# Side-chain replacements in a minibinder against adenylyl-sulfate kinase

This site on adenylyl-sulfate kinase from Actinomycetes mixes aromatic and aliphatic side chains with acids, arginines and open loop backbone. A binder has to cover the nonpolar surface while compensating any polar group it takes away from water.

Target sequence: MTLTADHPAVGALLVVSGLPGVGKTAVATEIARRVGGVHLSVDPVEEALLAAGLPPGWNLGVGAYEAVASMAAANVALGNTVVVDAVNDSEAARGTWSRVAEPVTFIVLTCSDPVEHRRRLEGRRRGFIRVPEPSWSKVCDRAANYVPWSGGYVEVDTCGLTVAEVCDRIGMKTPAAQRT

Starting binder, 94 residues: GLDVDFDNLTEEDLKKIAKNFGGSPEDVEEAIKLAKKAMKTKDPAKRASIINALKKVMKKIGIPPQPYGFSGKSDDDFDLEDANAFLVYLARFL

The two are predicted to dock like this:
């Protein structure tokens, strides 16, 4: 990292974080497209585990994070850039990613307008059968208990912005010059 | 099973675990004791009380008993399998 990231011996890890409904998956997908990276998302893994018959609970949630972390580590070791998306509302959750790679880039998405945030949450369609959509009141409870971020992270308020505009603010290059 | 001897953790072991979270080595030790006690307690009412105490200490050390993902459950559903998983999770930091 003291030089450039053009030719890393190991890959990089970017972690897109925030409450449900702020646009984490859409942004993580676009970052991965722009950097030629591998996108890994925790919620679909939780859905797959539930669909396989594992019971819901604390251990299932931890298991989904750890499964994604294992896949992220393998990709980082191959020299791939990995973009993870997860809520990451506790130090324990964030620690999952810090143990995968050094350094880790944490990107925190917020939505400052609660009307827009609620509309995004209630309007999204993820196609999950087992993982329920959280109610607005549950998201508010989670917001109230969301551990403040400390240390190095990039924060973007997504209110009023497109996915492309959010990625521009994070500093991700558009790959247009690489599409020829 | 549990390959780590949670009965013989040193102060250094507890510090290793605690530095990954927001609590103290003393809080980590208490959480470990409560999880072990819950697994040894057969009376459902006493066990539920111990699990409630464990959940409070887990919050204090930055490892919330609420599910990380959107499994649809609250910390009211935290049970013995979760307490065992919590101990397995802590062993990673030794």
């Amino acid at each position: 990292m003291t030089l450039t990231a053009d030719h890393p011996a190991v890959g990089a890890l970017l972690v897109v974080s925030g409450l449900p409904g702020v646009g984490k998956t859409a942004v993580a997908t676009e970052i991965a497209r722009r950097v030629g990276g591998v996108h890994l998302s925790v919620d679909p893994v939780e859905e797959a585990l539930l669909a396989a018959g594992l019971p819901p609970g604390w251990n299932l949630g931890v298991g989904a994070y750890e499964a994604v972390a294992s896949m992220a580590a393998a990709n980082v070791a191959l020299g791939n850039t990995v973009v993870v998306d997860a809520v990451n509302d506790s130090e324990a959750a964030r620690g999952t990613w810090s143990r995968v790679a050094e350094p880790v880039t944490f990107i925190v998405l917020t939505c400052s307008d609660p009307v827009e945030h609620r509309r995004r949450l209630e309007g999204r369609r993820r196609g999950f059968i087992r993982v329920p959509e959280p109610s607005w009141s549950k998201v508010c409870d989670r917001a109230a208990n969301y551990v403040p971020w400390s240390g190095g992270y990039v924060e973007v308020d997504t209110c009023g912005l497109t996915v492309a505009e959010v990625c521009d603010r994070i500093g991700m290059k558009t790959p247009a010059a690489q599409r020829t | 099973g549990l390959d780590v001897d949670f009965d013989n953790l040193t102060e250094e072991d507890l510090k290793k675990i605690a530095k990954n979270f927001g609590g103290s080595p003393e809080d980590v030790e208490e959480a470990i004791k409560l999880a072990k006690k819950a697994m040894k307690t057969k009376d459902p009412a006493k066990r539920a009380s111990i699990i409630n105490a464990l959940k409070k200490v887990m919050k204090k050390i930055g490892i919330p008993p609420q599910p990380y993902g959107f499994s649809g459950k609250s910390d009211d559903d935290f049970d013995l399998e979760d307490a065992n998983a919590f101990l397995v999770y802590l062993a990673r930091f030794l």

All structures and outcomes here are computed by prediction, and none is measured in an assay.

In the starting model, a long binder loop lays Tyr68 against target Gly61, Val62, Tyr65, Ala92 and Ala93, with binder Phe70 and Ser71 near target Glu46. Binder Met58, Ile63, Phe78 and several residues of helix 4 surround target Trp58. Each variant makes two replacements in the template, the best binder so far, and is compared with it.

## Tyrosine in place of Met58, lysine in place of Ser71

This variant is strongly disfavored by the calculation. In the template, Met58 in helix 3 rests on target Trp58, and Ser71 makes a backbone hydrogen bond with target Glu46. The larger side chains may crowd these sites, but the variant has no reliable pose in which to check this.

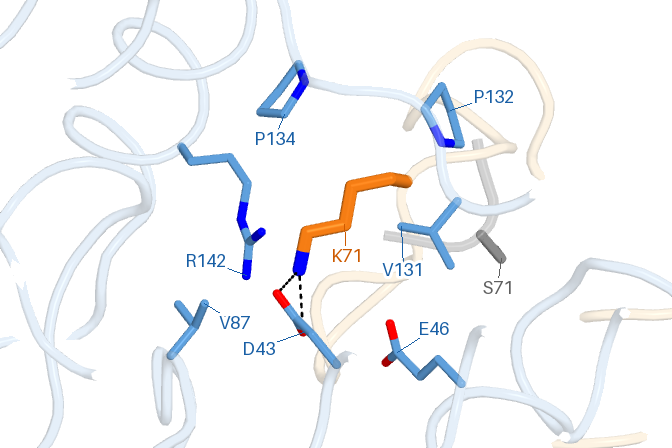
Lysine in place of Ser71 near target Asp43, Glu46 and Val131, with the old side chain gray, the new one orange and target residues blue. Here and below, any dashes link polar atoms that lie close in one sampled model; the discussion ignores those that don't recur across predictions.

## Tyrosine in place of Phe21, glutamate in place of Phe86

Predicted affinity is much lower, and the binder's placement becomes uncertain. The template's loop residue Phe21 touches target Ala92, while its Phe86 in helix 4 lies against target Trp58. Putting a charge beside that indole is plausibly costly, although the new hydroxyl could also contribute.

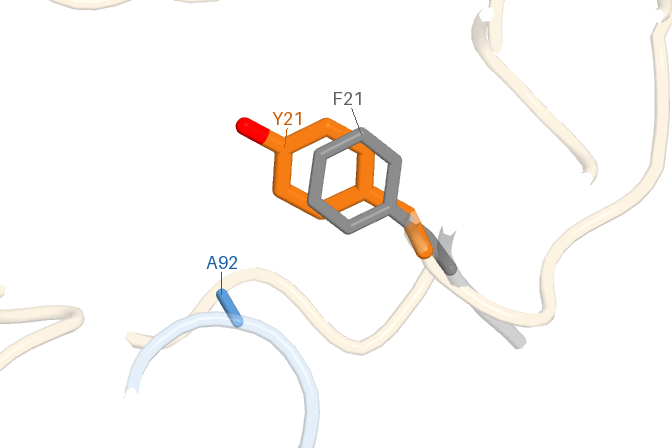
Tyrosine in place of Phe21 near target Ala92, with the variant laid onto the template's pose.

## Leucine in place of Phe21, leucine in place of Ala85

The two leucines are predicted to destabilize the complex. Binder Leu21 loses the contact with target Ala92, and Leu85 in helix 4 keeps target Asn59 but no longer meets target Trp58. Both positions remain hydrophobic, which suggests a problem of shape.

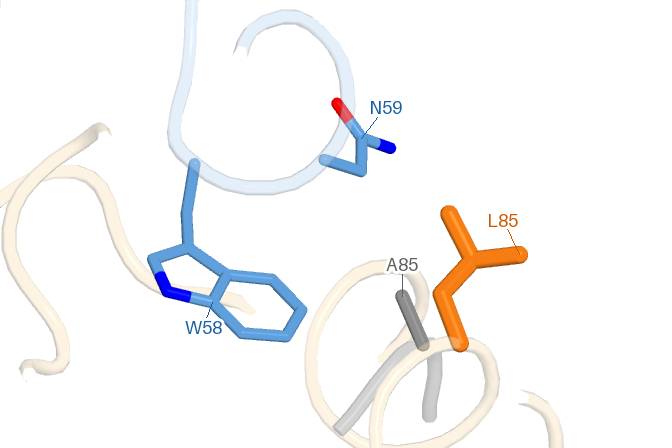
Leucine in place of Ala85 beside target Trp58 and Asn59.

## Phenylalanine in place of Pro67, aspartate in place of Phe70

These loop replacements are predicted to be tolerated, with no clear gain, so the template stays. Binder Phe67 keeps target Gly57 and adds target Trp58 and Arg142. Binder Asp70 trades packing against target Pro20, Val131 and Pro134 for salt bridges with target Arg126 and Arg142. It also lies close to target Asp43, so repulsion and lost packing may cancel the gains.

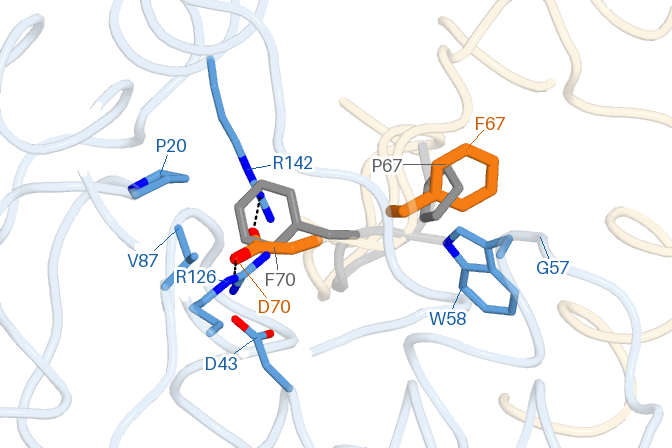
Aspartate in place of Phe70 and phenylalanine in place of Pro67, with target Asp43, Trp58, Arg126 and Arg142.

## Lysine in place of Phe21, leucine in place of Tyr68

The calculation disfavors this pair and yields no dependable pose. Both original rings touch target Ala92, and binder Tyr68 also spans the patch around target Val62 and Tyr65. Leucine may cover that surface poorly, but its effect cannot be separated from the lysine's.

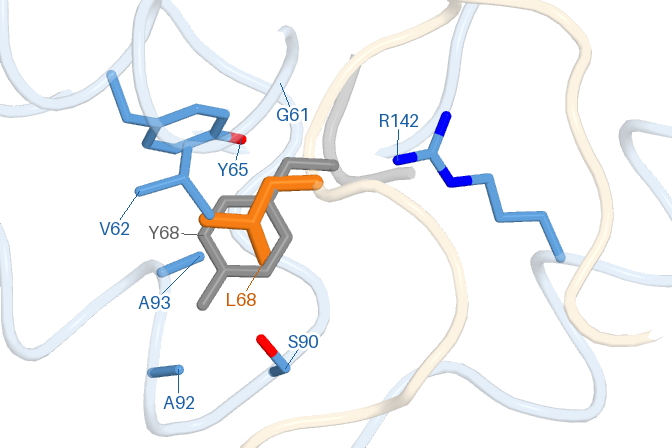
Leucine in place of Tyr68 among target Val62, Tyr65 and Ala92.

## Arginine in place of Gly69, tyrosine in place of Asp82

Together these are predicted to be severely damaging. In the template, loop residue Gly69 only grazes target Glu46, Gly61 and Arg142, and Asp82 in helix 4 sits against target Trp58. Either position may lack room for a large side chain, though the modelled complex is too uncertain to show it.

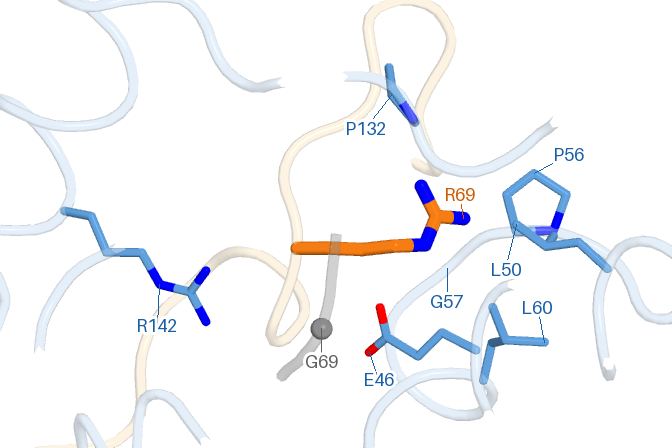
Arginine in place of Gly69 near target Glu46, Leu60 and Arg142.

## Alanine in place of Pro67, glycine in place of Ala85

Predicted affinity is higher, and this variant becomes the template. Binder Pro67 contacts target Gly57, and binder Ala85 contacts target Trp58 and Asn59, whereas their smaller successors hardly reach the target. The gains appear nearby: binder Tyr68 now meets target Trp58 and hydrogen-bonds to the backbone of target Ala92, while losing its bond to target Arg142. Removing proline's ring may let the loop resettle, but the glycine could matter too.

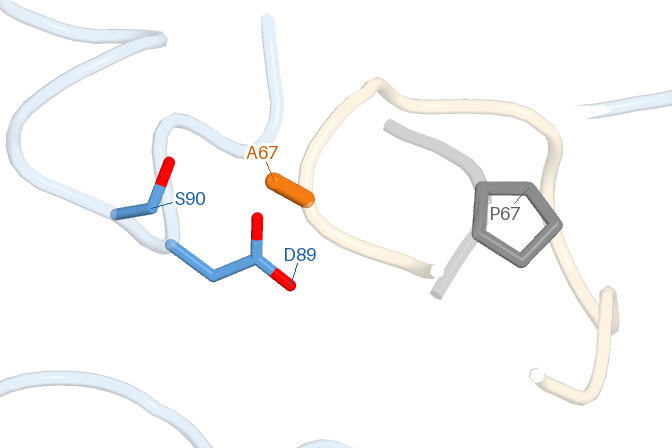
Alanine in place of Pro67 near target Asp89 and Ser90, with the old binder laid onto the new pose.

## Alanine in place of Gly62, tyrosine in place of Pro64

This combination is predicted to destabilize the complex. The backbone hydrogen bond between binder Gly62 and target Ala92 disappears, as does the packing of binder Ile63 on that alanine. Binder Tyr64 reaches target Val147, whereas the proline rests on target Ser90. This stretch of loop may depend on the backbone shapes that glycine and proline adopt.

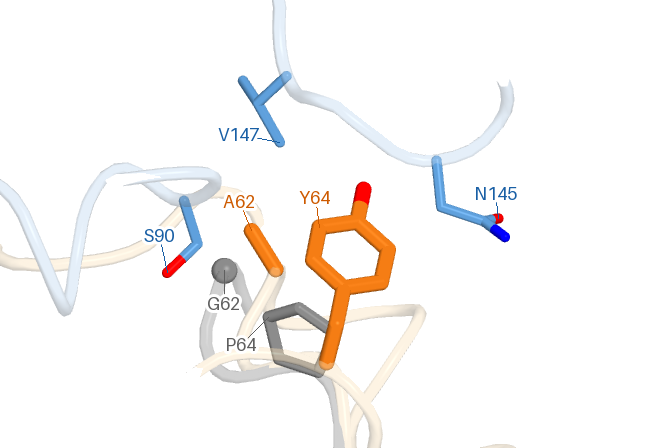
Tyrosine in place of Pro64 and alanine in place of Gly62, with target Ser90 and Val147.

## Glutamate in place of Asp82, tryptophan in place of Phe86

The calculation strongly disfavors the variant and cannot place it reliably. The template's Asp82 hydrogen-bonds to the backbone of target Trp58 and Asn59, and its Phe86 packs against that same tryptophan. Each replacement keeps the chemical class but adds size, suggesting a tight fit along helix 4.

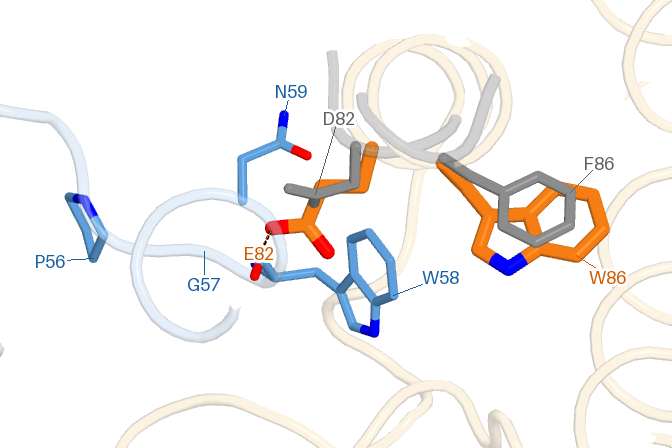
Glutamate in place of Asp82 and tryptophan in place of Phe86, around target Trp58 and Asn59.

## Leucine in place of Met39, phenylalanine in place of Tyr68

The pair is predicted to be advantageous, and both replacements enter the template. Binder position 39, in helix 2, makes no lasting target contact with either side chain. Binder Phe68 keeps the tyrosine's packing partners while giving up the hydrogen bond to target Ala92. The hydroxyl therefore looks dispensable on this largely nonpolar patch, although the gain could also come from Leu39 acting within the binder.

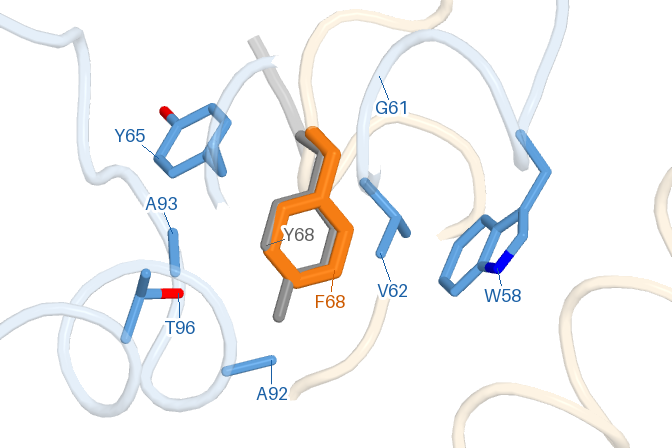
Phenylalanine in place of Tyr68 among target Trp58, Val62, Tyr65 and Ala92.

## Proline in place of Ser71, leucine in place of Tyr89

Predicted affinity falls sharply, and no trustworthy pose remains. Binder Ser71 hydrogen-bonds to target Glu46, and proline has neither a hydroxyl nor a backbone NH to offer that acid. Leucine, meanwhile, removes a helix 4 ring that lies against target Trp58 and Val62. Either loss could be responsible.

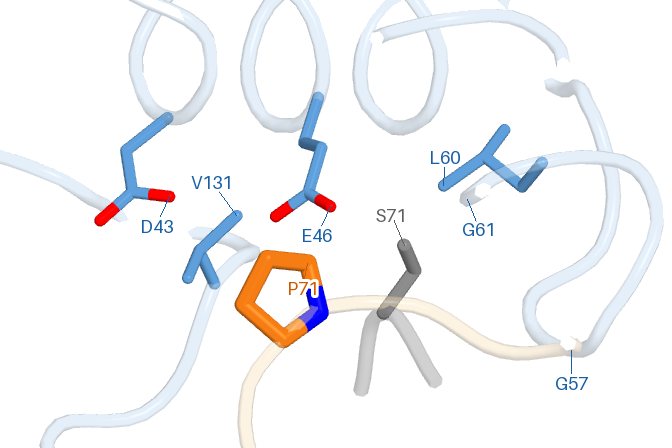
Proline in place of Ser71 near target Asp43 and Glu46, with the variant laid onto the template's pose.

## Histidine in place of Pro64, leucine in place of Asp82

These replacements are predicted to destabilize the complex greatly, leaving its geometry unresolved. In the template, Pro64 touches target Ser90, and Asp82 hydrogen-bonds to the backbone of target Trp58, which a leucine side chain cannot do. Variants with tyrosine, glutamate or leucine here all fare badly, consistent with a need for a short polar group, but each carries a second replacement.

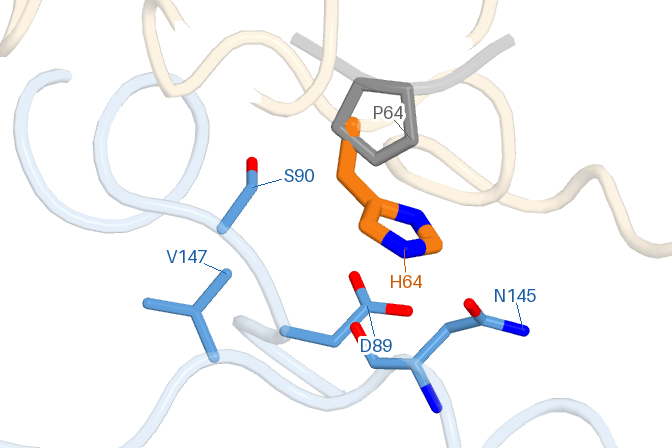
Histidine in place of Pro64 near target Asp89, Ser90 and Val147.

## Arginine in place of Ile63, alanine in place of Ser74

The variant is heavily disfavored by the calculation. Binder Ile63 bridges target Trp58 and Ala92, whereas arginine leaves the tryptophan and lies along target Ser90, Glu91 and Ala92. Binder Gly62 and Gly85 also lose backbone hydrogen bonds to the target. Since binder Ser74 only brushes target Lys138, the arginine seems the likelier cause.

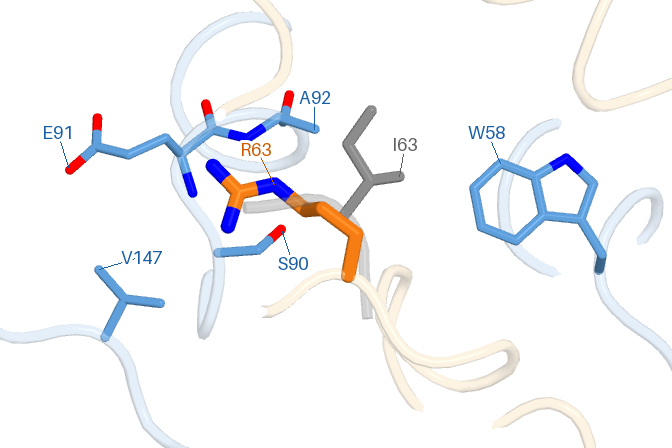
Arginine in place of Ile63 with target Trp58, Ser90, Glu91 and Ala92.

## Asparagine in place of Phe70, phenylalanine in place of Lys73

This pair is predicted to stabilize the complex and is carried into the template. In the outgoing template, Phe70 makes only glancing contact with the target. Binder Asn70 settles against target Val42 and Ala86 and hydrogen-bonds to target Asp43, Tyr65 and the backbone of Val87. A neutral amide both donates and accepts, which may suit an acidic neighborhood better than the aspartate tried earlier.

Binder Phe73 keeps the lysine's contacts with target Pro56 and Gly57 and adds target Glu46 and Leu60. Binder Ala67, Gly69 and Ser71 gain backbone hydrogen bonds while binder residues 62 to 64 lose contacts, so neither replacement can take sole credit.

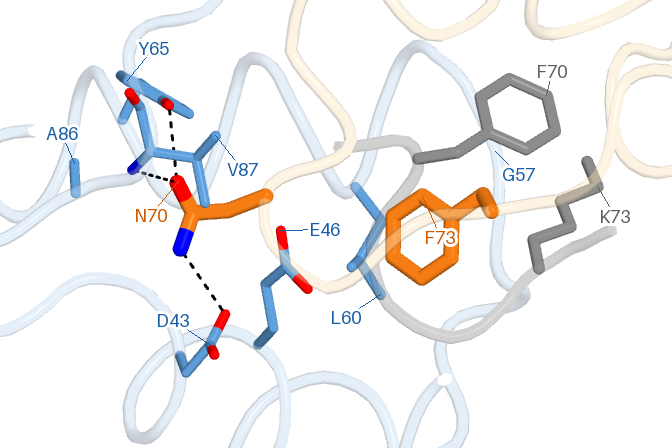
Asparagine in place of Phe70 and phenylalanine in place of Lys73 near target Asp43, Leu60, Tyr65 and Val87, with the old binder laid onto the new pose.

## Lysine in place of Gly69, isoleucine in place of Asp77

Predicted affinity is lower than the template's. Binder Lys69 retains the backbone bond to target Arg142, and binder Ile77 adds target Gly57 to the existing contact with target Pro56. However, binder Asn70 and Ser71 lose backbone bonds to target Arg142 and Asp43, respectively. The cost may come from disturbing these loop neighbors.

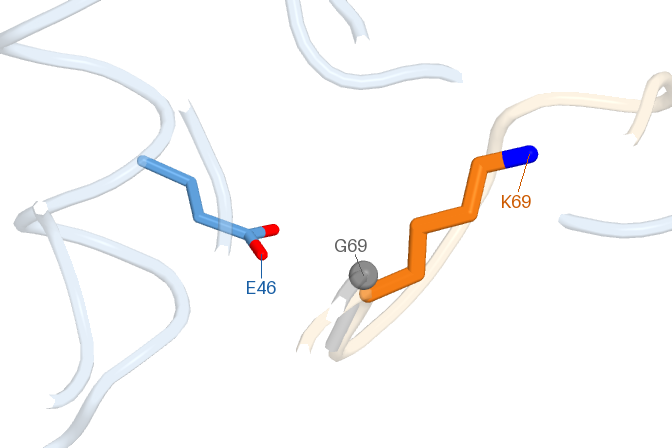
Lysine in place of Gly69 beside target Glu46.

## The resulting design and what the target wants

The best design carries Leu39, Ala67, Phe68, Asn70, Phe73 and Gly85. The calculation favors it far above the starting binder and models its interface with confidence.

Final sequence: GLDVDFDNLTEEDLKKIAKNFGGSPEDVEEAIKLAKKALKTKDPAKRASIINALKKVMKKIGIPPQAFGNSGFSDDDFDLEDANGFLVYLARFL

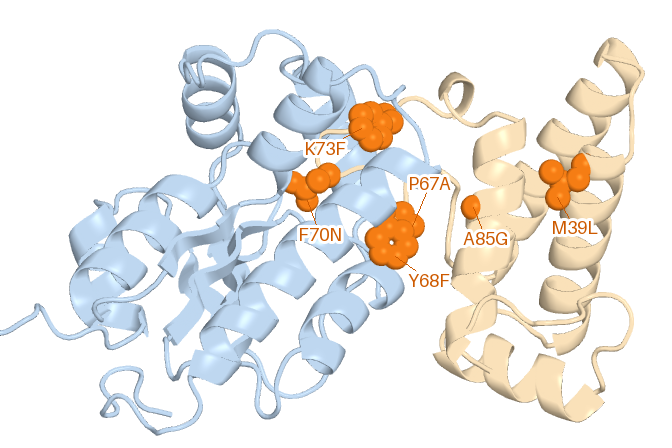
The whole final complex, with the target pale blue, the binder pale orange and side chains that differ from the start as orange spheres.

The predictions favor a hydrophobic enclosure for target Trp58, formed by binder Met58, Phe68, Phe78, Phe86 and Tyr89, with the short binder Asp82 bonding to the adjacent target backbone. In the binder loop, they favor an aromatic ring at 68 against target Val62, Tyr65 and Ala92, a neutral amide at 70 beside target Asp43, a hydrogen-bond donor at 71 for target Glu46, and a ring at 73 over target Pro56 and Leu60. Small residues at binder positions 67, 69 and 85 accompany this fit.

Disfavored variants enlarge binder residues around target Trp58, put charge at binder positions 63 or 86, or replace binder Phe21, Gly62, Pro64, Gly69, Ser71 or Asp82. Because the replacements come in pairs, each single-position preference remains an inference.